A binder for this site on an Enterobacterales glycosyltransferase had to satisfy two kinds of chemistry at once: the backbone hydrogen-bonding groups of a β-strand, and a neighboring surface where hydrophobic side chains lay among charged and polar ones. The starting design, a 63-residue minibinder, ran its strand 3 along the target strand and laid its helix 1 across the adjacent surface.

Target sequence: MKVLYIITKADEIGGAQIHIRDLSSRLKEDGHDVVVIVGEHGALVDELIKRGVAYHIVPSLVREINPIKDLRAVIEISKLISILDPDIISLHSSKAGIIGRLAALRKKKPVIFTAHGWAFANEINKKYII

Starting binder sequence: QFTLDEYLQVMYMAMEIVKQGKPNVFLGVRRDENGNLEFLYDDEDKVKSEEDEDYLYVEIDVQ

A model of the two together, with the target as the first chain:
């Protein structure tokens, strides 16, 4: 399968960057195709290059809330989704995940959204209502 | 915390669900008493496991 990941920060290797680096390598070893959209060059992109994992830089995909850049990121990533034609779009509970969900609207592509523990707002709301 | 191998298992479960062509699926993931992954598939009772700090919530949705 062709898997698309989306992440903002690539200038250092933290928890999310380690996860994407290592999981993309394992998926590629198992015969899958992996492409990573990142907001910037940096240590993560260097690791992806070493591992032969394809990537695209979208500079408007930034960590801070910026309505102009955020709209540009949605539009640009939406175009990339059409060009790349992934089988699966893998997102996490982050700003990149929200931008990715908006960019994937009406693309008819499966979106996998992953959240840890009770941090997913819907789960928390259900708990407190009861 | 989930290990890399455990995240890989979750990804492969999600891939199999995608192949089934279902439009929207909710998947809860936790460890059982033996340390194996337990998948709580398409079950509203998965919200009853909110006390499990090692709980992974996965939504598979066709946009």
């Amino acid at each position: 399968m062709k898997v698309l990941y989306i992440i903002t920060k690539a200038d250092e290797i933290g928890g999310a960057q380690i996860h994407i680096r290592d999981l993309s390598s394992r998926l590629k070893e198992d015969g899958h195709d992996v492409v990573v959209i990142v907001g910037e060059h940096g240590a993560l992109v260097d690791e992806l290059i070493k591992r032969g994992v394809a990537y695209h830089i979208v500079p408007s995909l930034v960590r801070e809330i910026n309505p102009i850049k955020d709209l540009r990121a949605v539009i640009e990533i939406s175009k990339l989704i059409s060009i790349l034609d992934p089988d699966i779009i893998s997102l996490h509970s982050s700003k990149a995940g929200i931008i990715g969900r908006l960019a994937a609207l009406r693309k008819k592509k499966p979106v996998i959204f992953t959240a840890h523990g009770w941090a997913f707002a819907n789960e928390i709301n259900k708990k407190y209502i009861i | 915390q989930f290990t890399l191998d455990e995240y890989l298992q979750v990804m492969y479960m999600a891939m199999e669900i995608v192949k089934q062509g279902k439009p929207n699926v909710f998947l809860g993931v936790r460890r059982d008493e033996n340390g194996n992954l337990e998948f709580l598939y398409d079950d509203e009772d998965k919200v009853k496991s909110e006390e499990d700090e090692d709980y992974l919530y996965v939504e598979i949705d066709v946009q």

Every structure and every effect on binding described here was computed, not measured. Each candidate was made from the baseline, the best design up to that point, and compared with it. All substitutions were in the binder.

## Candidate 1

Y55F, E59R and D61F lay in or just before strand 3. The old residues made backbone hydrogen bonds to target G117, F113 and V111, respectively, and E59 also formed a salt bridge with target R101.

The predicted interaction benefited, and this became the baseline. The backbone bonds survived, the salt bridge disappeared, and F61 rested against target R101 and V111. An aromatic ring may have suited the valine and the arginine's flat face better than aspartate did, though no substitution was tested alone.

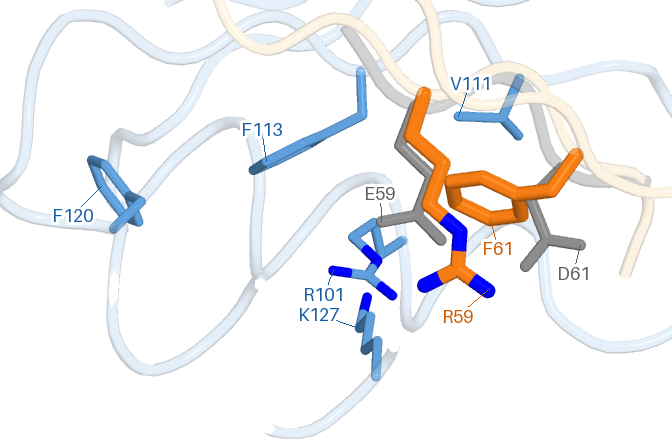
D61F and E59R near target R101, V111 and F113, with old side chains in gray, new ones in orange and target residues in blue. Here and below, any dashes link polar atoms that lie close in one sampled model; the description keeps to bonds found in a majority of the models.

## Candidate 2

M11L replaced a helix 1 methionine touching target Y5 and L27, and R59N an arginine backbone-bonded to target F113. Q63H changed the terminal glutamine, which contacted target A104 and L105 and hydrogen-bonded to the backbone of R101, K107 and K108.

The model flagged a large affinity loss, so the baseline stayed. N59 kept its backbone bond, but L11 reached only target L27 and H63 only L105. Lost anchoring in both regions may have contributed.

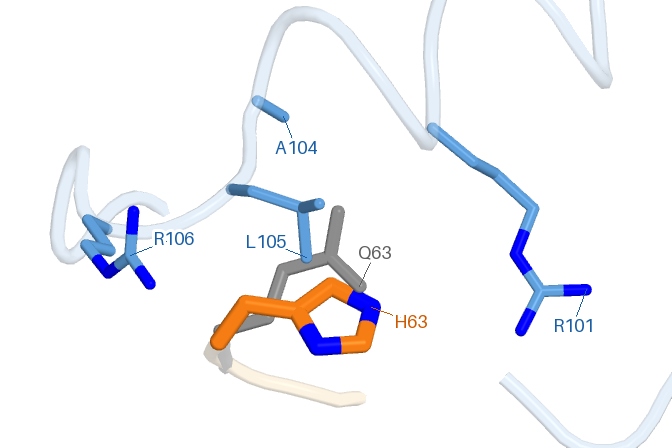
Q63H beside target R101, A104, L105 and R106.

## Candidate 3

E50I, E53M, I60L and Q63S were combined. E50 in helix 2 and E53 in the following loop grazed target W118, E53 also G117, and I60 brushed V111 and I112. Q63 held the terminal hydrogen bonds.

One would expect this variant to bind far more weakly, and it was dropped. L60 settled against target I112, but I50 and M53 found no lasting partner and S63 only skimmed K108. Serine was perhaps too short to maintain the terminal contacts.

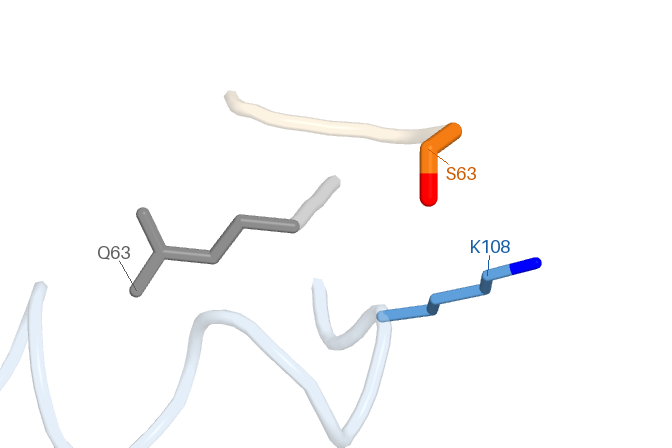
Q63S near target K108, with the old binder superimposed on the new pose.

## Candidate 4

Y57M altered a strand 3 tyrosine that lay against target A115 and shared a backbone hydrogen bond with it.

The substitution made predicted binding weaker and was not kept. M57 retained the backbone bond, but its side chain met target A121 instead, and binder Y7 lost its hydrogen bond to target H116. A flexible chain may have filled this spot less well than tyrosine.

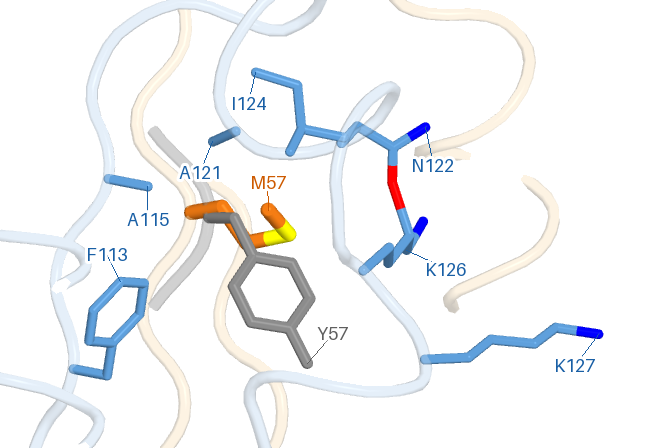
Y57M among target F113, A115, A121 and I124.

## Candidate 5

L8Y, V18I and K19W in helix 1 accompanied the loop substitution E51V. L8 had contacted target L23, R26 and L27, and V18 target I88 and P110. K19 had grazed target M1, and E51 had leaned on W118.

The modelled interaction suffered, leaving the baseline in place. Y8 traded target L27 for a hydrogen bond to D30, and I18 added I112, while W19 and V51 made no persistent contact. Binder M11 also left target Y5 and L27, suggesting that the helix sat differently.

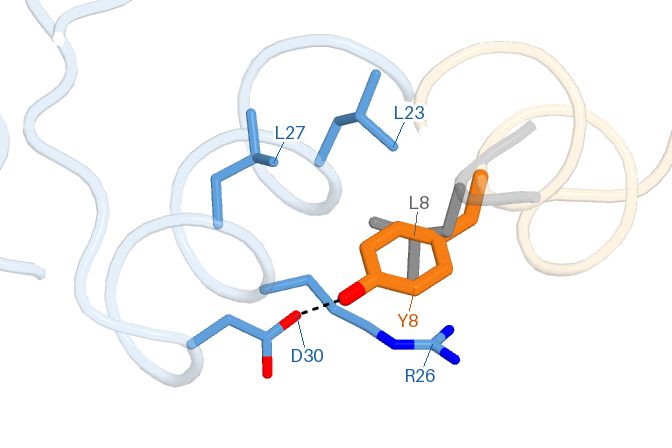
L8Y beside target L23, R26, L27 and D30.

## Candidate 6

This candidate carried E44M, E51Q, Y57F and V62D. E44 in helix 2 had brushed target I124, E51 and Y57 had touched W118 and A115, and V62 in strand 3 had rested against K108 and P110.

The prediction pointed to a large affinity loss, and nothing was retained. M44 reached target N125, Q51 stayed on W118, and F57 shifted toward A121 and I124 while keeping its backbone bond. D62 had no stable partner, so putting a carboxylate in a nonpolar contact was one plausible cause.

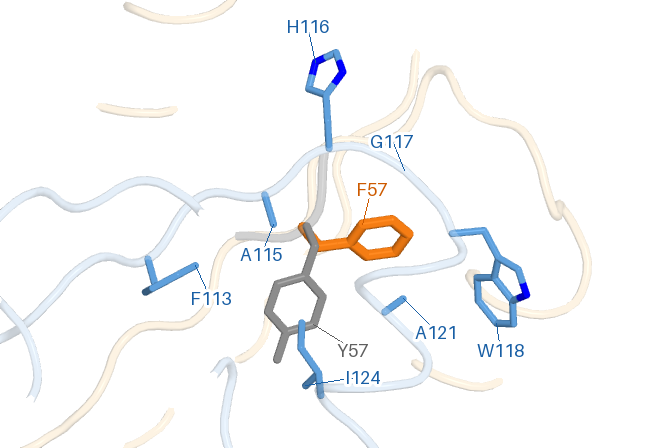
Y57F near target A115, A121 and I124.

## Candidate 7

Q63Y alone replaced the glutamine that touched target A104 and L105 and bonded to the surrounding backbone.

The variant was expected to bind more weakly, so glutamine stayed. Y63 kept only a backbone hydrogen bond to target K108. The bulky ring probably could not fit where the slender amide had reached the backbone of target R101.

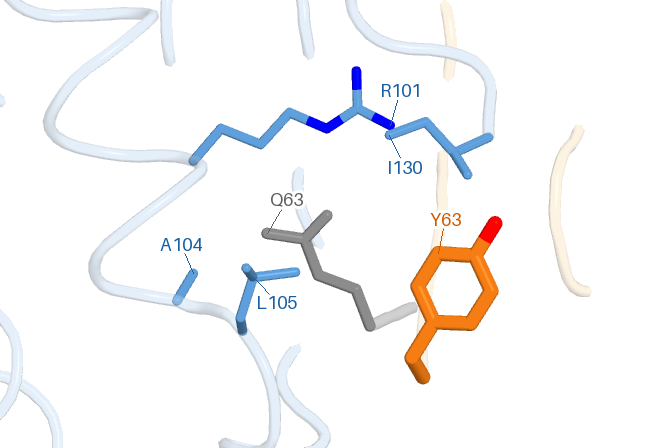
Q63Y near target R101, A104 and L105.

## Candidate 8

L4A, V18L, E44D and I60R were introduced together. In helix 1, L4 had covered target D22, L23 and R26, and V18 had met I88 and P110. E44 and I60 had only light contacts, with target I124 and with V111 and I112.

The set made predicted binding far weaker and was discarded. The model could not place the binder reliably, so new contacts could not be read. Shrinking L4 and putting a charge beside hydrophobic target residues were both possible causes.

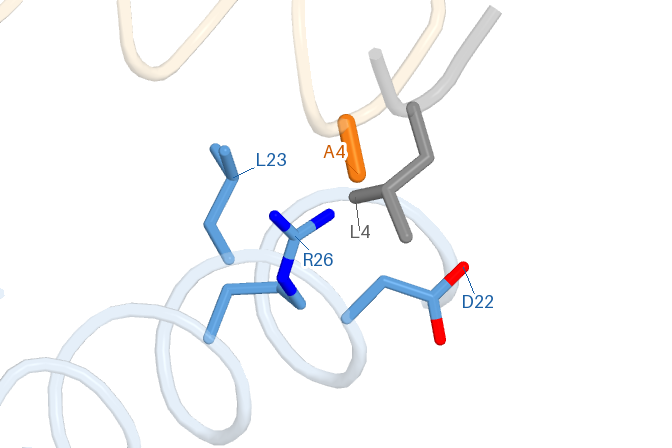
L4A with target D22, L23 and R26.

## Candidate 9

Y7T, E51V, F55Y and L56T came next. Y7 in helix 1 had touched target H19 and hydrogen-bonded to H116. E51 had contacted target W118, F55 had bonded to the backbone of G117, and L56 had lain against H116.

The computed interaction suffered badly, and the baseline held. T7 touched target H19 and L23, and T56 stayed by H116, but V51 and Y55 were disengaged. The entry to strand 3 may have loosened, although tyrosine at 55 had made the backbone bond in the starting design.

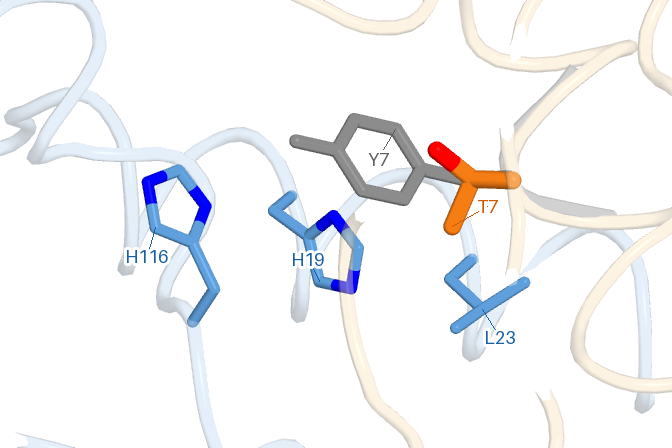
Y7T with target H19, L23 and H116.

## Candidate 10

V58P changed a valine in the middle of strand 3 that only lightly touched target I112, F113 and T114.

The model flagged a large affinity loss, and valine was retained. No dependable bound arrangement emerged. Proline lacks a backbone NH and restricts the chain's geometry, so it probably disrupted the strand that paired with the target.

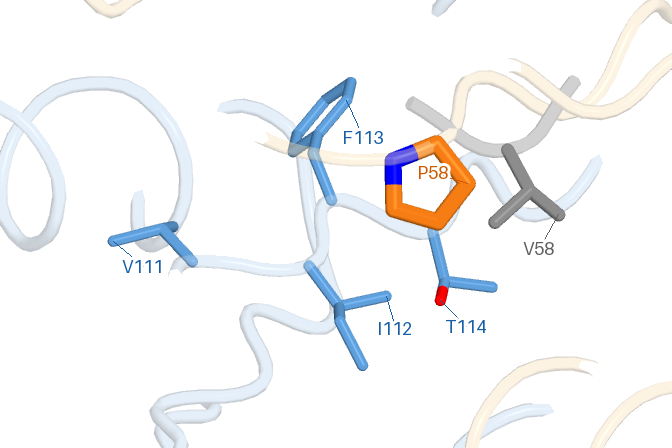
V58P alongside target V111, I112, F113 and T114.

## Candidate 11

M11Q, K22E, K46I and V62I were combined. M11 had touched target Y5 and L27, and V62 target K108 and P110. K22 in a loop and K46 in helix 2 had no regular partners.

One would expect tighter binding from this variant, which became the baseline. Q11 kept target L27 and hydrogen-bonded to Y5 and S90, while I62 touched K108, and E22 and I46 stayed off the interface. Elsewhere, binder F26 and D43 engaged target K127. An amide meeting hydroxyl groups offered a likely explanation, but the credit could not be divided.

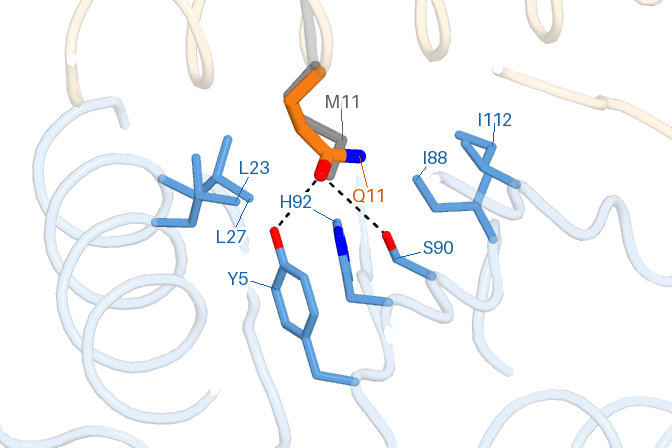
M11Q among target Y5, L27, I88 and S90.

## Candidate 12

This candidate carried L4N, Y12W, F61Y and Q63D. L4 had contacted target D22 and L23, and Y12, also in helix 1, had touched L27 and hydrogen-bonded to D30. F61 had lain against target R101 and V111, and Q63 had bonded to the backbone of R101 and R106 through K109.

The substitutions made essentially no difference to predicted binding and were not adopted. N4 hydrogen-bonded to target H19 and D22, and Y61 to R101. W12 gave up the bond to target D30 but reached H32, and D63 kept only a backbone bond to R106. Gains and losses may have cancelled.

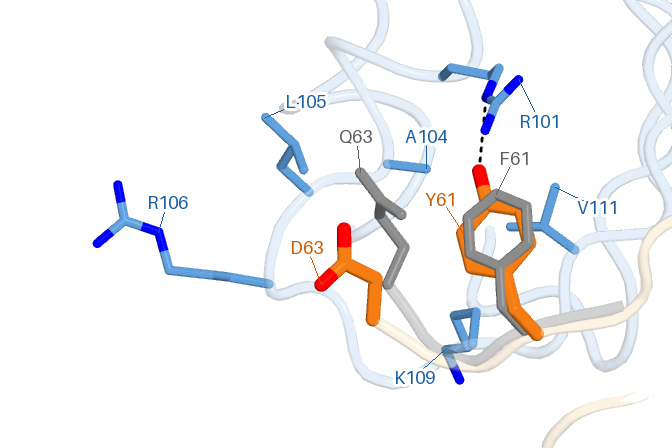
Q63D and F61Y near target R101, R106 and V111.

## Candidate 13

E33K, R59E, F61E and I62V were made together. E33 lay in a loop without a steady partner. R59 had contacted target I130 and bonded to its backbone and that of F113, F61 had covered R101 and V111, and I62 had touched K108.

The predicted interaction suffered, so the baseline stood. E59 restored the salt bridge with target R101 but lost I130, and E61 kept only its backbone bond. V62 touched target K108 and P110, and K33 remained free. Charge pairing apparently did not make up for the lost packing.

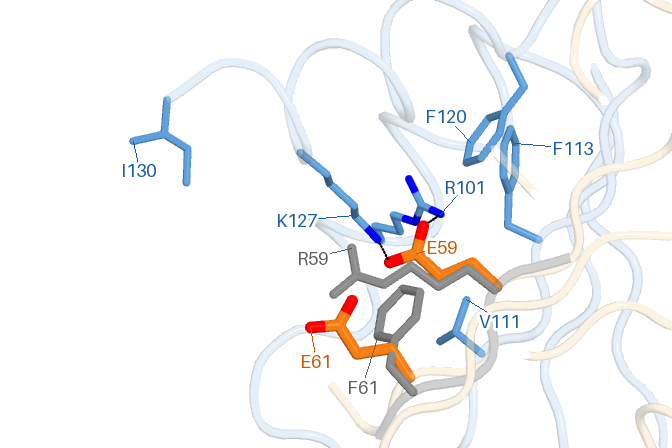
R59E and F61E near target R101, V111, F113 and I130.

## Candidate 14

Y7L replaced the helix 1 tyrosine that touched target H19 and hydrogen-bonded to H116.

The model flagged an affinity gain, making this the baseline. L7 kept the contact with target H19 without the hydrogen bond, and distant binder I62 gained target K109 and P110. Leucine may have let the binder seat more comfortably, but the contacts did not clearly explain the gain.

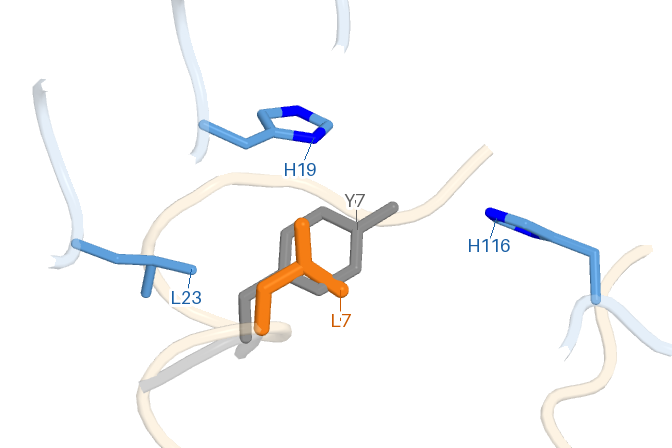
Y7L with target H19, L23 and H116.

## Candidate 15

L8Y was tested alone, replacing a leucine that now contacted target L23 and R26.

Weaker binding was expected of this variant, and leucine stayed. Y8 kept both contacts, added target L27 and hydrogen-bonded to D30, while binder I60 lost target I112. Here and in candidate 5, the larger ring may have disturbed the fit elsewhere despite its extra hydrogen bond.

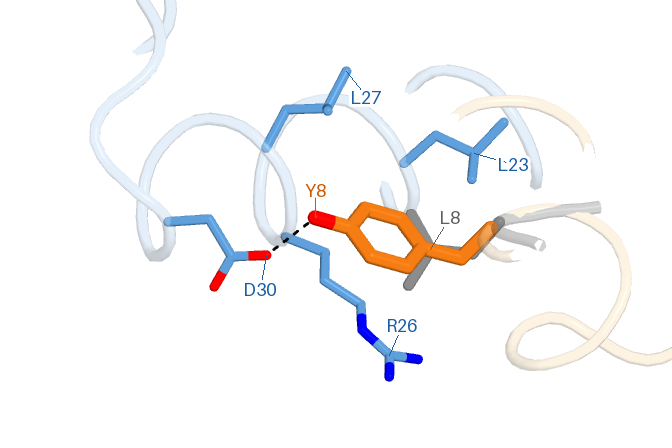
L8Y against target L23, R26, L27 and D30.

## Candidate 16

F55L, R59M, I60L and Q63V spanned strand 3 and its flanks. F55 had bonded to the backbone of target G117, R59 had engaged F113 and I130 while sitting near the like charge of R101, and I60 had touched I112. Q63 had bonded to the backbone of target R101, R106 and K109.

The set made predicted binding far weaker and was dropped. L55 lost its backbone bond, M59 exchanged target I130 for I124, and L60 stayed on I112. V63 touched target A104 and L105 but bonded only to K108. Loosening both ends of the strand probably outweighed any relief of charge repulsion.

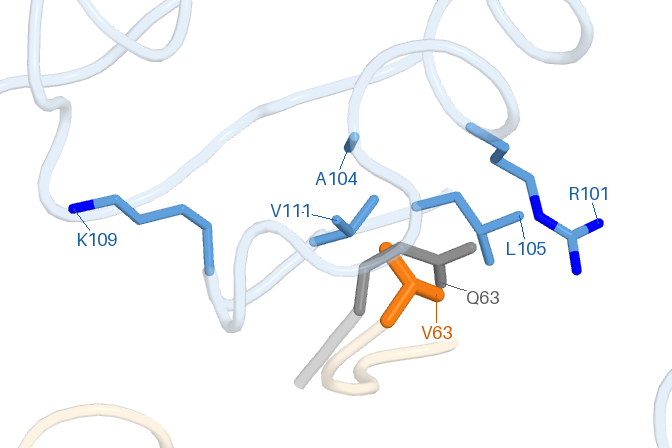
Q63V near target R101, A104, L105 and K109.

## What the predictions favored

The best design was candidate 14, which carried Y7L, M11Q, K22E, K46I, Y55F, E59R, D61F and V62I. It was predicted to bind far better than the start, with a confidently modelled interface.

Final binder sequence: QFTLDELLQVQYMAMEIVKQGEPNVFLGVRRDENGNLEFLYDDEDIVKSEEDEDFLYVRIFIQ

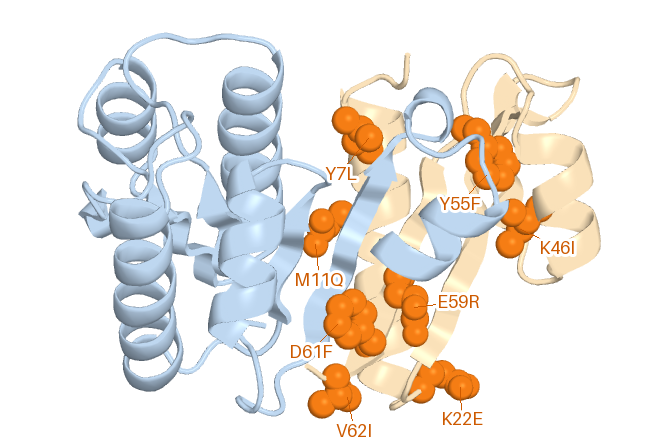
The final complex, with the target in pale blue, the binder in pale orange and side chains that differ from the start as orange spheres.

The predictions favored an unbroken binder strand, with positions 55, 57, 59 and 61 bonded to the backbone of target G117, A115, F113 and V111. Along it they preferred tyrosine at 57, an aromatic ring at 61 against target R101 and V111, and branched hydrophobic residues at 60 and 62. Arginine at 59, reaching target I130, and glutamine at 63 were retained, although their replacements were mostly tested in groups.

On helix 1, they favored leucine at 7 and 8 against target H19, L23 and R26, and glutamine at 11 facing Y5 and S90. Binder L4, D5 and Y12 covered the target helix from D22 to D30, while A14, M15 and V18 supplied nonpolar contact around target I88, P110 and I112.

The clearest things to avoid were proline at 58, methionine at 57 and tyrosine at 8 or 63. Charged residues at 60 to 62 were also suspect, on evidence from combined substitutions. An added hydrogen bond or salt bridge did not by itself signal better predicted binding.